Editing a minibinder against a Chloroflexota cohesin domain protein

The target was a cohesin domain-containing protein from Chloroflexota, possibly a single domain of a longer chain, and the binder was a 90-residue miniprotein.

Target sequence: MQGTHFTVSYHTAGNLAANHSFIFKVPFDCQLIGVSAAASNASSGILDVGYTGALEAYVLNMDVGDSSVAAILDEPGDFVDDNFPHIAALTNIICTLDYDGAGGTAASDFTLVLTFTEG

Starting binder: SKEAKKAIKDYLKQGNSMYNPGFEFDGYTVTGAVFIDVNGDDNYLYVFELTDKDGTVYDLFYFDDKWYDKNGNEIDDSDDLFKKLKKDFI

In silico complex, binder last:
Amino acid sequence: MQGTHFTVSYHTAGNLAANHSFIFKVPFDCQLIGVSAAASNASSGILDVGYTGALEAYVLNMDVGDSSVAAILDEPGDFVDDNFPHIAALTNIICTLDYDGAGGTAASDFTLVLTFTEG
Amino acid sequence: SKEAKKAIKDYLKQGNSMYNPGFEFDGYTVTGAVFIDVNGDDNYLYVFELTDKDGTVYDLFYFDDKWYDKNGNEIDDSDDLFKKLKKDFI
Repeated sequence: MQGTHFTVSYHTAGNLAANHSFIFKVPFDCQLIGVSAAASNASSGILDVGYTGALEAYVLNMDVGDSSVAAILDEPGDFVDDNFPHIAALTNIICTLDYDGAGGTAASDFTLVLTFTEG
Repeated sequence: SKEAKKAIKDYLKQGNSMYNPGFEFDGYTVTGAVFIDVNGDDNYLYVFELTDKDGTVYDLFYFDDKWYDKNGNEIDDSDDLFKKLKKDFI
């Protein structure tokens, strides 16, 4: 059994008109073990997760789900390098939403939840 | 500037929310950091939400080399906080 689990989330209401980056730090070493992403509509939104200087280091081109089926990453093979990423304390963790997949359908009412374990 | 005021107004209308453990930064707890590519040209609106030791919440906006309050008024950036935010996040 891994250590303490915690979540970080981001929500933005309404139709998106630009790419958003959500940034945070965790003050201790952790491991990213889950990502859930959904819009209220069937969008072309794409999520990357990484750090300063490597925006897709942990998650590359995750398609965003919709109100019926959220997109979920919860196995090592869902992440870059087929492992749950280990993240050093105070890393600038950056989640970048390509809101319309470069000319597709813009996401609406976007919700992102990241699940971590300490250690 | 007019561009900064529009970007800030649009952000506040969007209704963003974040839940995280927060982290210590220069005596504040940072509870939010969102960067928005408002014109699609990598010239971002940088948004920071900080809480001081007394529990007062501050919303700080950085755009085009200047800092602004939530009303789009340029604010004095002489405090070391602004240099530190710029160095670490921007």

The site centred on two target strands, one containing Tyr10 and the other Ile23, and their neighbouring loops. The starting binder paired backbone to backbone with both, using its first and third strands. All structures and outcomes here came from computational prediction, and nothing was measured in an experiment. Each design was made by editing the reference, the best binder so far, and was compared with it.

The first design changed glutamine 14 to aspartate in the first helix and valine 38 to arginine in a loop. Gln14 had hydrogen-bonded to the backbone of target Ala13, and Val38 had grazed target Ala18. Computed binding went down. Asp14 kept the backbone pairing but lost the side-chain bond, probably because aspartate cannot donate to a carbonyl. Arg38 added no firm contact.

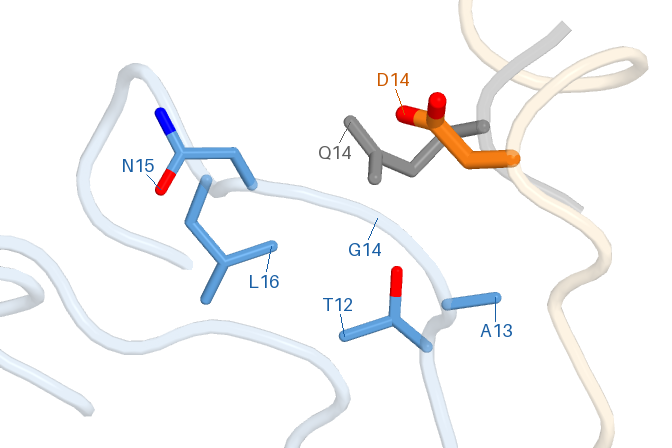
Glutamine 14 to aspartate near target Thr12 and Ala13, with the old side chain gray, the new one orange and target residues blue. Dashes in these pictures mark polar contacts in a single prediction; the text goes by what most predictions agree on, which may be fewer bonds.

Serine 17 to alanine was tried with isoleucine 36 to leucine. Both were strand residues, Ser17 pairing with the backbone of target His11 and Ile36 resting on target His20. The result was a predicted loss. Both contacts survived, and although binder Phe89 left target Asn92, the cause was unclear.

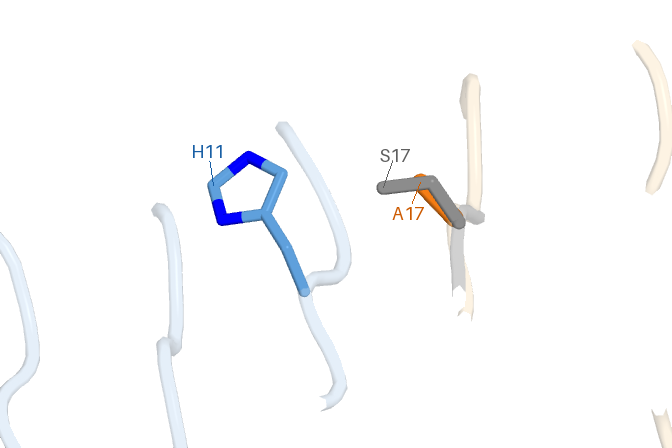
Serine 17 to alanine beside target His11.

Next came phenylalanine 35 to leucine, isoleucine 36 to glutamine and valine 38 to tyrosine. Phe35 had paired with target Ser21 and covered Ile23, while the other two lay by target His20 and Ala18. Predicted binding was weaker. Leu35 leaned on Ser21 instead of Ile23, Gln36 stayed on His20, and Tyr38 found no lasting partner. Uncovering the hydrophobic Ile23 may have contributed.

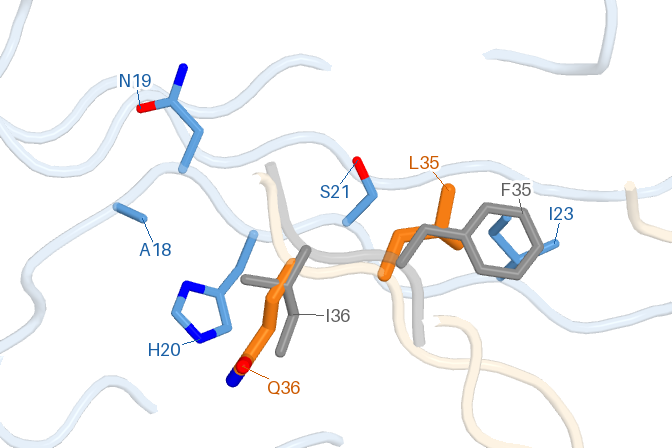
Phenylalanine 35 to leucine and isoleucine 36 to glutamine near target His20, Ser21 and Ile23.

Another design combined tyrosine 19 to histidine with aspartate 88 to serine. Tyr19 had paired with target Ser9. Asp88, in the second helix, had made a salt bridge with target Lys25 and a backbone hydrogen bond to Asn92. This was expected to be a weaker binder. His19 still paired, but Ser88 made no stable contact and its neighbour Phe89 left target Ile23 and Asn92, suggesting that the helix had lost its hold.

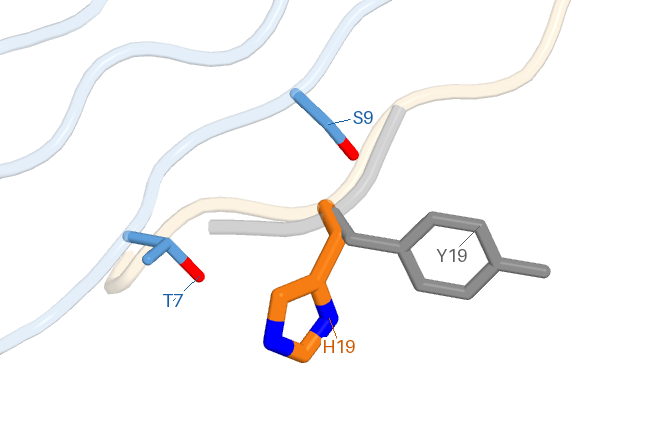
Tyrosine 19 to histidine near target Thr7 and Ser9.

Phenylalanine 23 to glutamine, in the second strand, accompanied isoleucine 36 to phenylalanine. Phe23 had lain against target Phe24 and Lys25, and Ile36 against target His20. Computed binding fell sharply. The complex could not be modelled reliably, so either the lost aromatic surface or the added bulk could have been responsible.

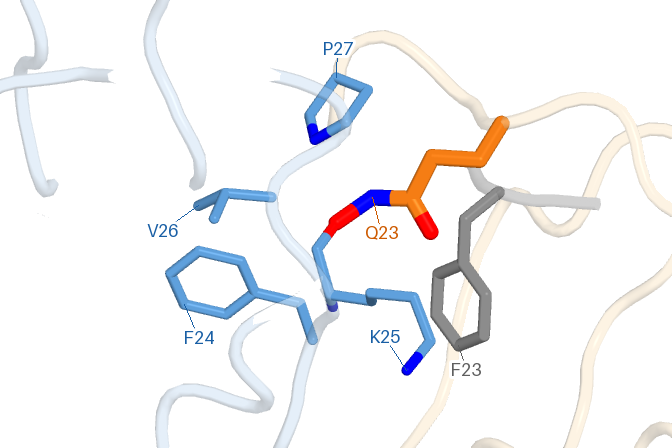
Phenylalanine 23 to glutamine near target Phe24, Lys25, Val26 and Pro27.

Asparagine 20 to leucine was paired with aspartate 88 to asparagine. Asn20, in the first strand, had touched target Val8, and Asp88 had held target Lys25 and Asn92. A large predicted loss followed, with no dependable binding geometry. Asparagine could not form the salt bridge, but its effect was inseparable from that of Leu20.

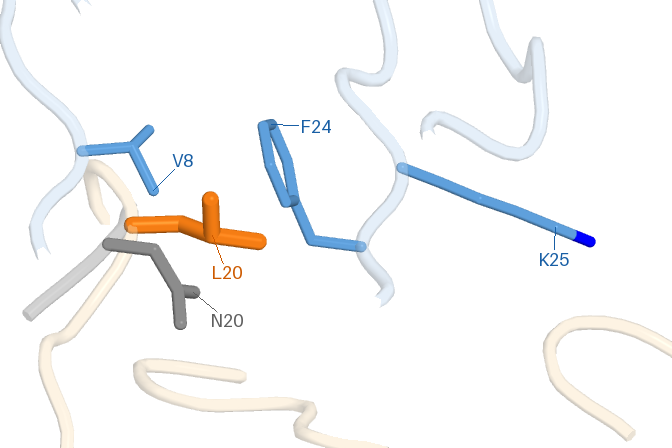
Asparagine 20 to leucine near target Val8, Phe24 and Lys25.

The next edits were glycine 15 to threonine, phenylalanine 23 to glutamine and aspartate 88 to arginine. Gly15, in a loop, had skimmed target His11 through Ala13, and the other two had both contacted target Lys25. The set was predicted to be strongly deleterious, and the binder's placement was uncertain. Repulsion between Arg88 and Lys25 was one possible cause, and the loss of the Phe23 ring another.

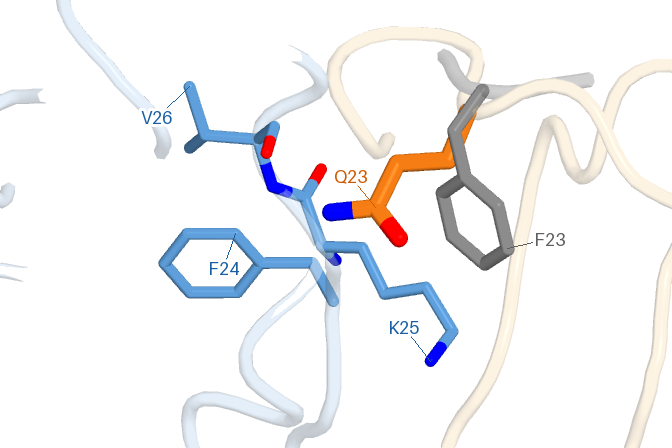
Phenylalanine 23 to glutamine, laid onto the reference pose, near target Phe24, Lys25 and Val26.

In the third strand, alanine 33 to isoleucine went with valine 34 to glutamate. Ala33 had paired with and touched target Ile23, and Val34 had rested on target Tyr10. Predicted binding was much weaker. No trustworthy arrangement emerged, perhaps because Ile33 crowded the strand pairing or Glu34 brought a charge against aromatic rings.

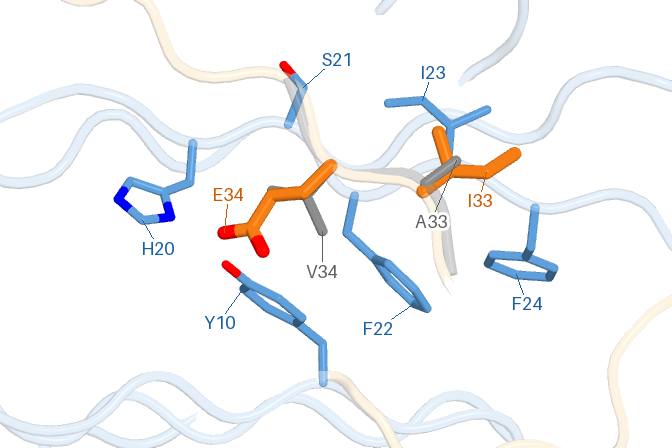
Alanine 33 to isoleucine and valine 34 to glutamate, laid onto the reference pose, near target Tyr10, Phe22 and Ile23.

Aspartate 88 to asparagine returned, now with phenylalanine 89 to leucine. Between them, these helix residues had engaged target Ile23, Lys25 and Asn92. Computed binding dropped steeply, and the model did not settle on a credible complex. Removing the charge and the ring together may have released the helix.

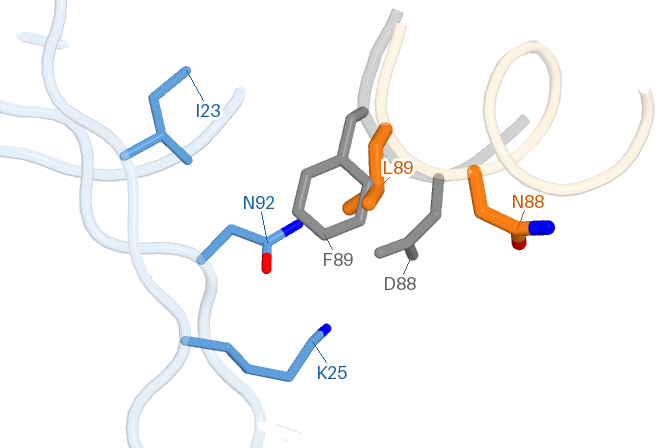
Aspartate 88 to asparagine and phenylalanine 89 to leucine near target Ile23, Lys25 and Asn92.

Valine 34 to alanine and valine 38 to isoleucine followed. The first valine had sat on target Tyr10 and the second had brushed target Ala18. The pair was predicted to be deleterious. Ala34 only grazed target Tyr10, Ser21 and Phe22, while Ile38 remained peripheral. Thinner packing in this pose was a plausible reason.

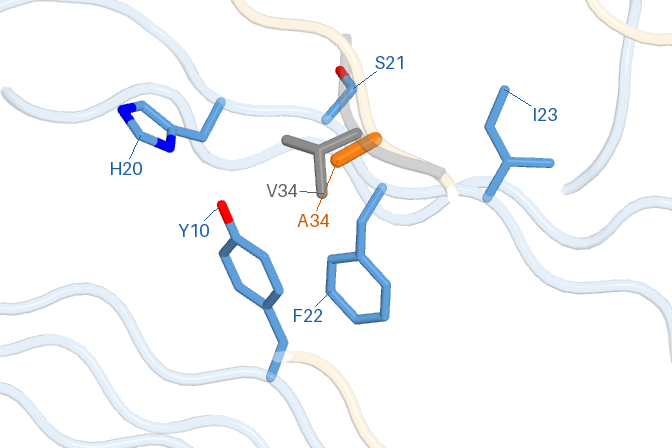
Valine 34 to alanine near target Tyr10, Ser21 and Phe22.

One design altered the third strand with valine 34 to serine, phenylalanine 35 to glycine and aspartate 37 to serine. Val34 had touched target Tyr10, Phe35 had paired with target Ser21 and covered Ile23, and Asp37 had paired with target Asn19. Computed binding went up, and all three edits entered the reference. The binder shifted, sliding the strand pairing by two residues. Gly35 replaced Ala33 as the partner of target Ile23, Ser37 paired with target Ser21 and bonded to its backbone through the hydroxyl, and Ser34 met target Phe22. Binder Phe23 moved onto target Pro27 and Phe28, and binder Pro21 reached target Phe6. The smaller residues probably allowed this new register, though none could be credited alone.

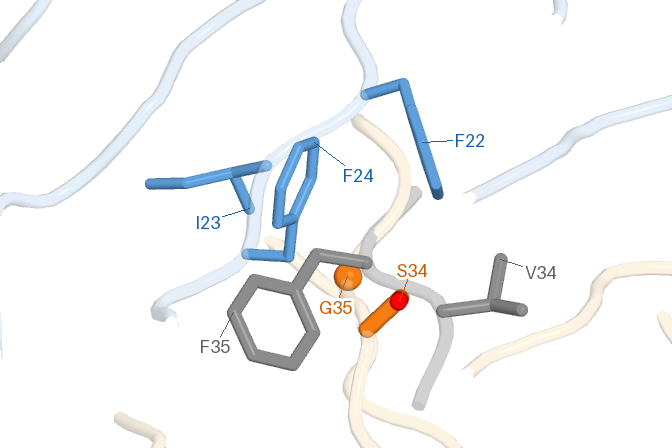
Valine 34 to serine and phenylalanine 35 to glycine, with the old binder laid onto the new pose, near target Phe22, Ile23 and Phe24.

On that reference, glycine 35 to isoleucine was combined with phenylalanine 89 to glutamine. Gly35 had paired with target Ile23, and Phe89 had lain on target Pro27. The design was expected to be a far weaker binder. Its position could not be predicted with confidence. A branched side chain may have crowded the paired strands, while glutamine would suit the nonpolar proline less well than a ring.

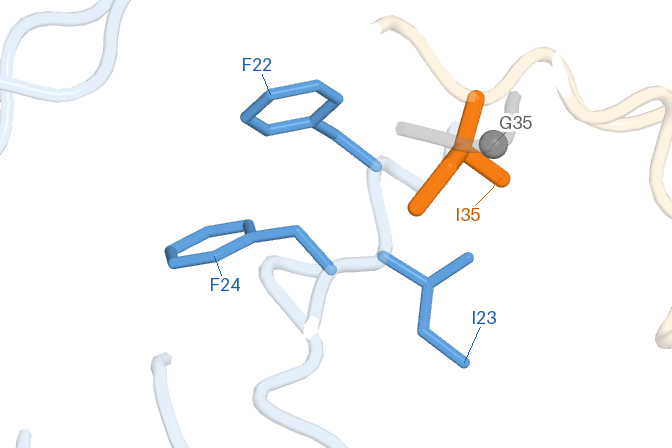
Glycine 35 to isoleucine, laid onto the reference pose, near target Phe22, Ile23 and Phe24.

Proline 21 to serine, in the loop after the first strand, came with aspartate 88 to asparagine. Pro21 had touched target Phe6, and Asp88 had by then exchanged its salt bridge for contact with target Leu90. This gave a predicted gain, and both edits were kept. Binder Ser21 retained Phe6 and hydrogen-bonded to the backbone and side chain of target Thr7. Unlike proline, serine has a backbone NH, which likely let the strand pairing extend. Asn88 settled on target Pro27, and with no salt bridge left to lose, removing the charge may have cost little.

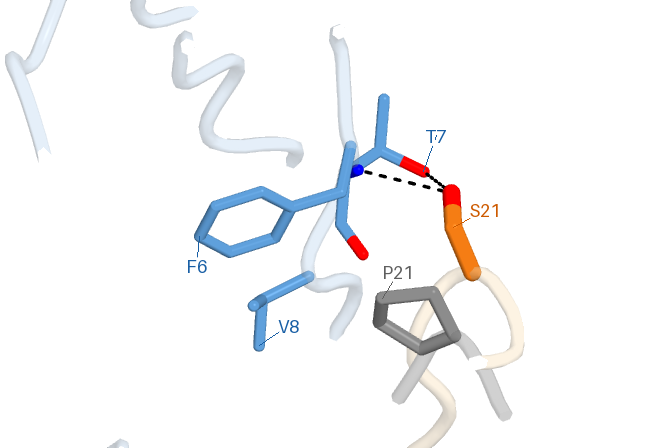
Proline 21 to serine near target Phe6, Thr7 and Val8.

Glycine 15 to phenylalanine was tested alongside serine 37 to lysine. Gly15 had lightly touched target His11 and Ala13, and Ser37 had bonded to target Ser21. Computed binding went down substantially. Phe15 reached target Tyr10, Thr12 and His20, but binder Asn16 lost target Thr12 and binder Ser17 lost its pairing with His11. Lys37 kept its pairing without the hydroxyl bond. The ring seemed to gain packing by prying up the strand's end.

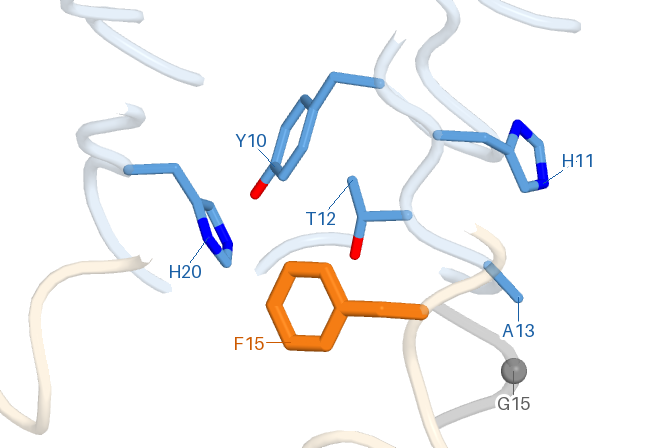
Glycine 15 to phenylalanine near target Tyr10, His11, Thr12 and His20.

Glutamine 14 to serine and asparagine 16 to aspartate were made together. Both old residues had touched target Thr12, with Gln14 hydrogen-bonding to the backbone of target Ala13 and Asn16 to Thr12. Predicted binding was stronger, so this became the reference. Ser14 only brushed Ala13, while Asp16 stayed against Thr12 and bonded to the Ala13 backbone. A carboxylate suits an exposed backbone NH, which may have helped, but the two edits were not separated.

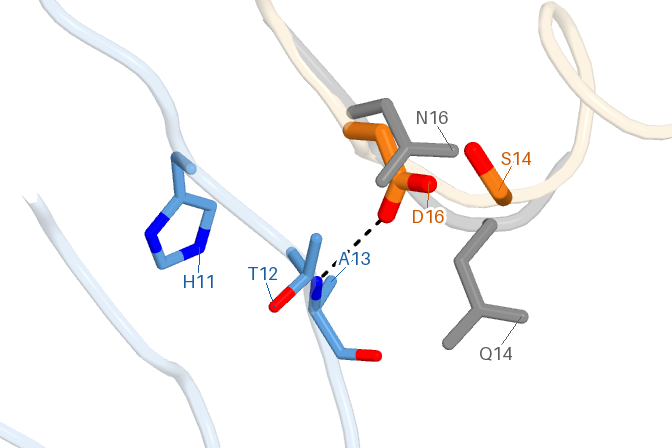
Glutamine 14 to serine and asparagine 16 to aspartate near target His11, Thr12 and Ala13.

Phenylalanine 23 to alanine then accompanied serine 34 to methionine. Phe23 had nestled among target Phe6, Val26 and Phe28, and Ser34 had hydrogen-bonded to target Tyr10. The outcome was a large predicted loss. Ala23 made no lasting contact, and Met34 lay on Tyr10 and Phe22 without the hydrogen bond. Vacating the hydrophobic patch probably accounted for some of the decline.

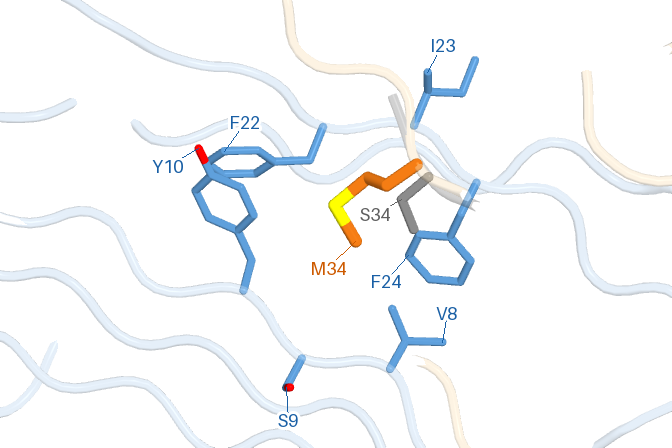
Serine 34 to methionine near target Val8, Tyr10, Phe22 and Phe24.

A further design carried phenylalanine 23 to methionine and tyrosine 44 to histidine. Phe23 had filled that same patch, and Tyr44, in the fourth strand, had covered target Ser21 and Ile23. It was expected to be a much weaker binder. Met23 reached target Phe6 and Phe28 but missed Val26, and His44 kept Ile23 while hydrogen-bonding to target Ser21. Binder Ser21 also slipped off Phe6. The larger rings may simply have fitted these surfaces more fully.

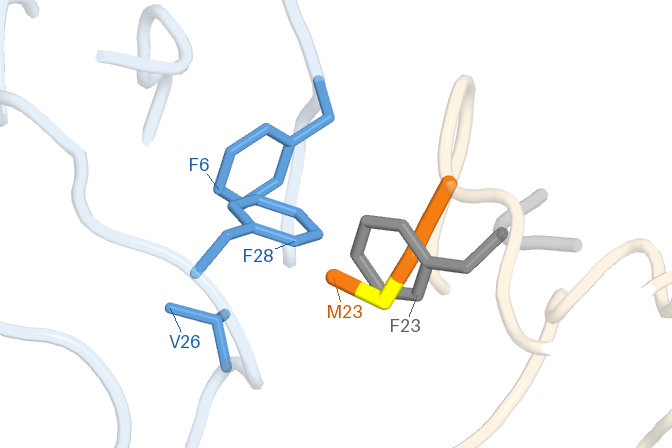
Phenylalanine 23 to methionine near target Phe6, Val26 and Phe28.

Tyrosine 19 to tryptophan was joined by serine 21 to leucine. Tyr19 had paired with target Ser9, and binder Ser21 had engaged target Phe6 and Thr7. These edits were predicted to be highly deleterious. Both backbone pairings remained, but Leu21 lost Phe6 and the additional bonds to Thr7. This suggested that the small hydroxyl side chain mattered, although Trp19 could have shared the responsibility.

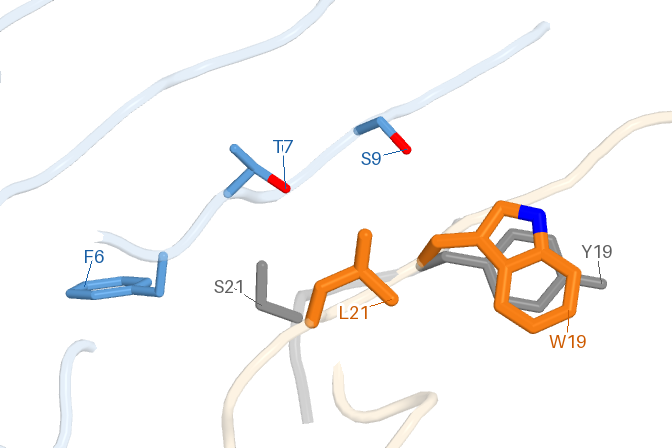
Tyrosine 19 to tryptophan and serine 21 to leucine near target Phe6, Thr7 and Ser9.

Serine 17 to arginine, glycine 35 to isoleucine and asparagine 88 to lysine formed another set. The old residues had paired with target His11, paired with target Ile23 and touched target Pro27, respectively. Computed binding fell a long way. Arg17 and Ile35 kept their pairings, and Ile35 added contact with Ile23, but the binder shifted. Lys88 moved to target Leu90, binder Asp16 lost its bond to Ala13, and binder Ser21 left Phe6. Bulk at position 35 may have displaced the binder, though that edit was never tested alone.

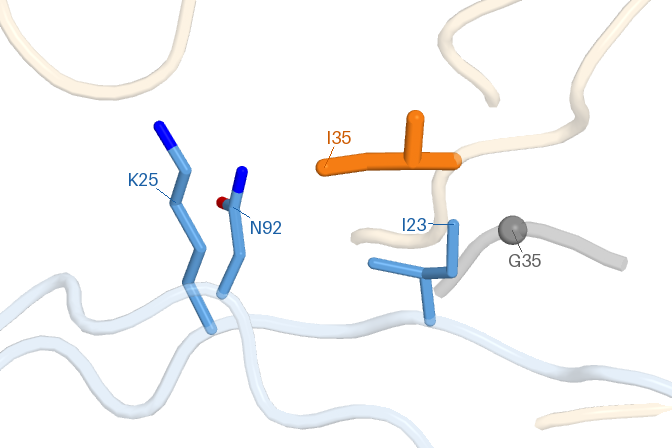
Glycine 35 to isoleucine near target Ile23, Lys25 and Asn92.

The best design overall was the reference carrying Ser14, Asp16, Ser21, Ser34, Gly35, Ser37 and Asn88. It was expected to be a far stronger binder than the starting design, and its interface was modelled with confidence.

Final binder: SKEAKKAIKDYLKSGDSMYNSGFEFDGYTVTGASGISVNGDDNYLYVFELTDKDGTVYDLFYFDDKWYDKNGNEIDDSDDLFKKLKKNFI

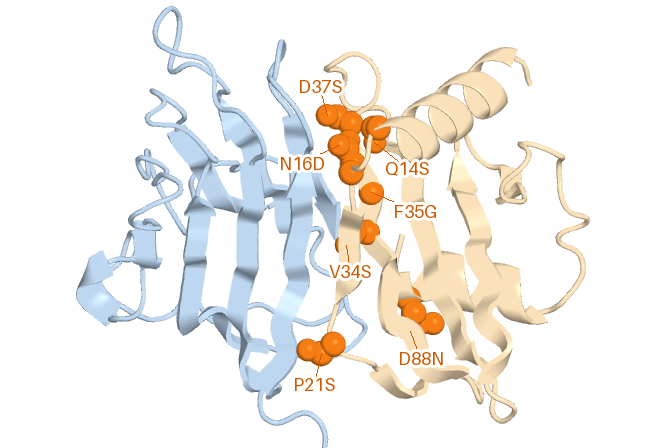
The final complex, with the target pale blue, the binder pale orange and side chains that differ from the start as orange spheres.

The predictions favored a binder that paired with both target strands. Binder positions 17, 19 and 21 paired with target His11, Ser9 and Thr7, and positions 35 and 37 with target Ile23 and Ser21. Small residues were preferred at several of these places: serine at 21 and 37 for extra hydrogen bonds, glycine at 35 for close approach, and serine at 34 to bond with target Tyr10. Aspartate at 16 suited the backbone of target Ala13.

Larger binder side chains were favored around that pairing. Phe23 filled the patch formed by target Phe6, Val26 and Phe28, Met18 covered target Tyr10, Ile36 met target Phe22, Tyr44 and Tyr46 covered target Ile23, and Asn88 and Phe89 rested on target Pro27. Since the edits always came in groups, these preferences remained inferences. The predictions argued against losing the ring at 23, adding bulk at 15, putting leucine at 21 or lysine at 37, and filling position 35 once the strand register had shifted.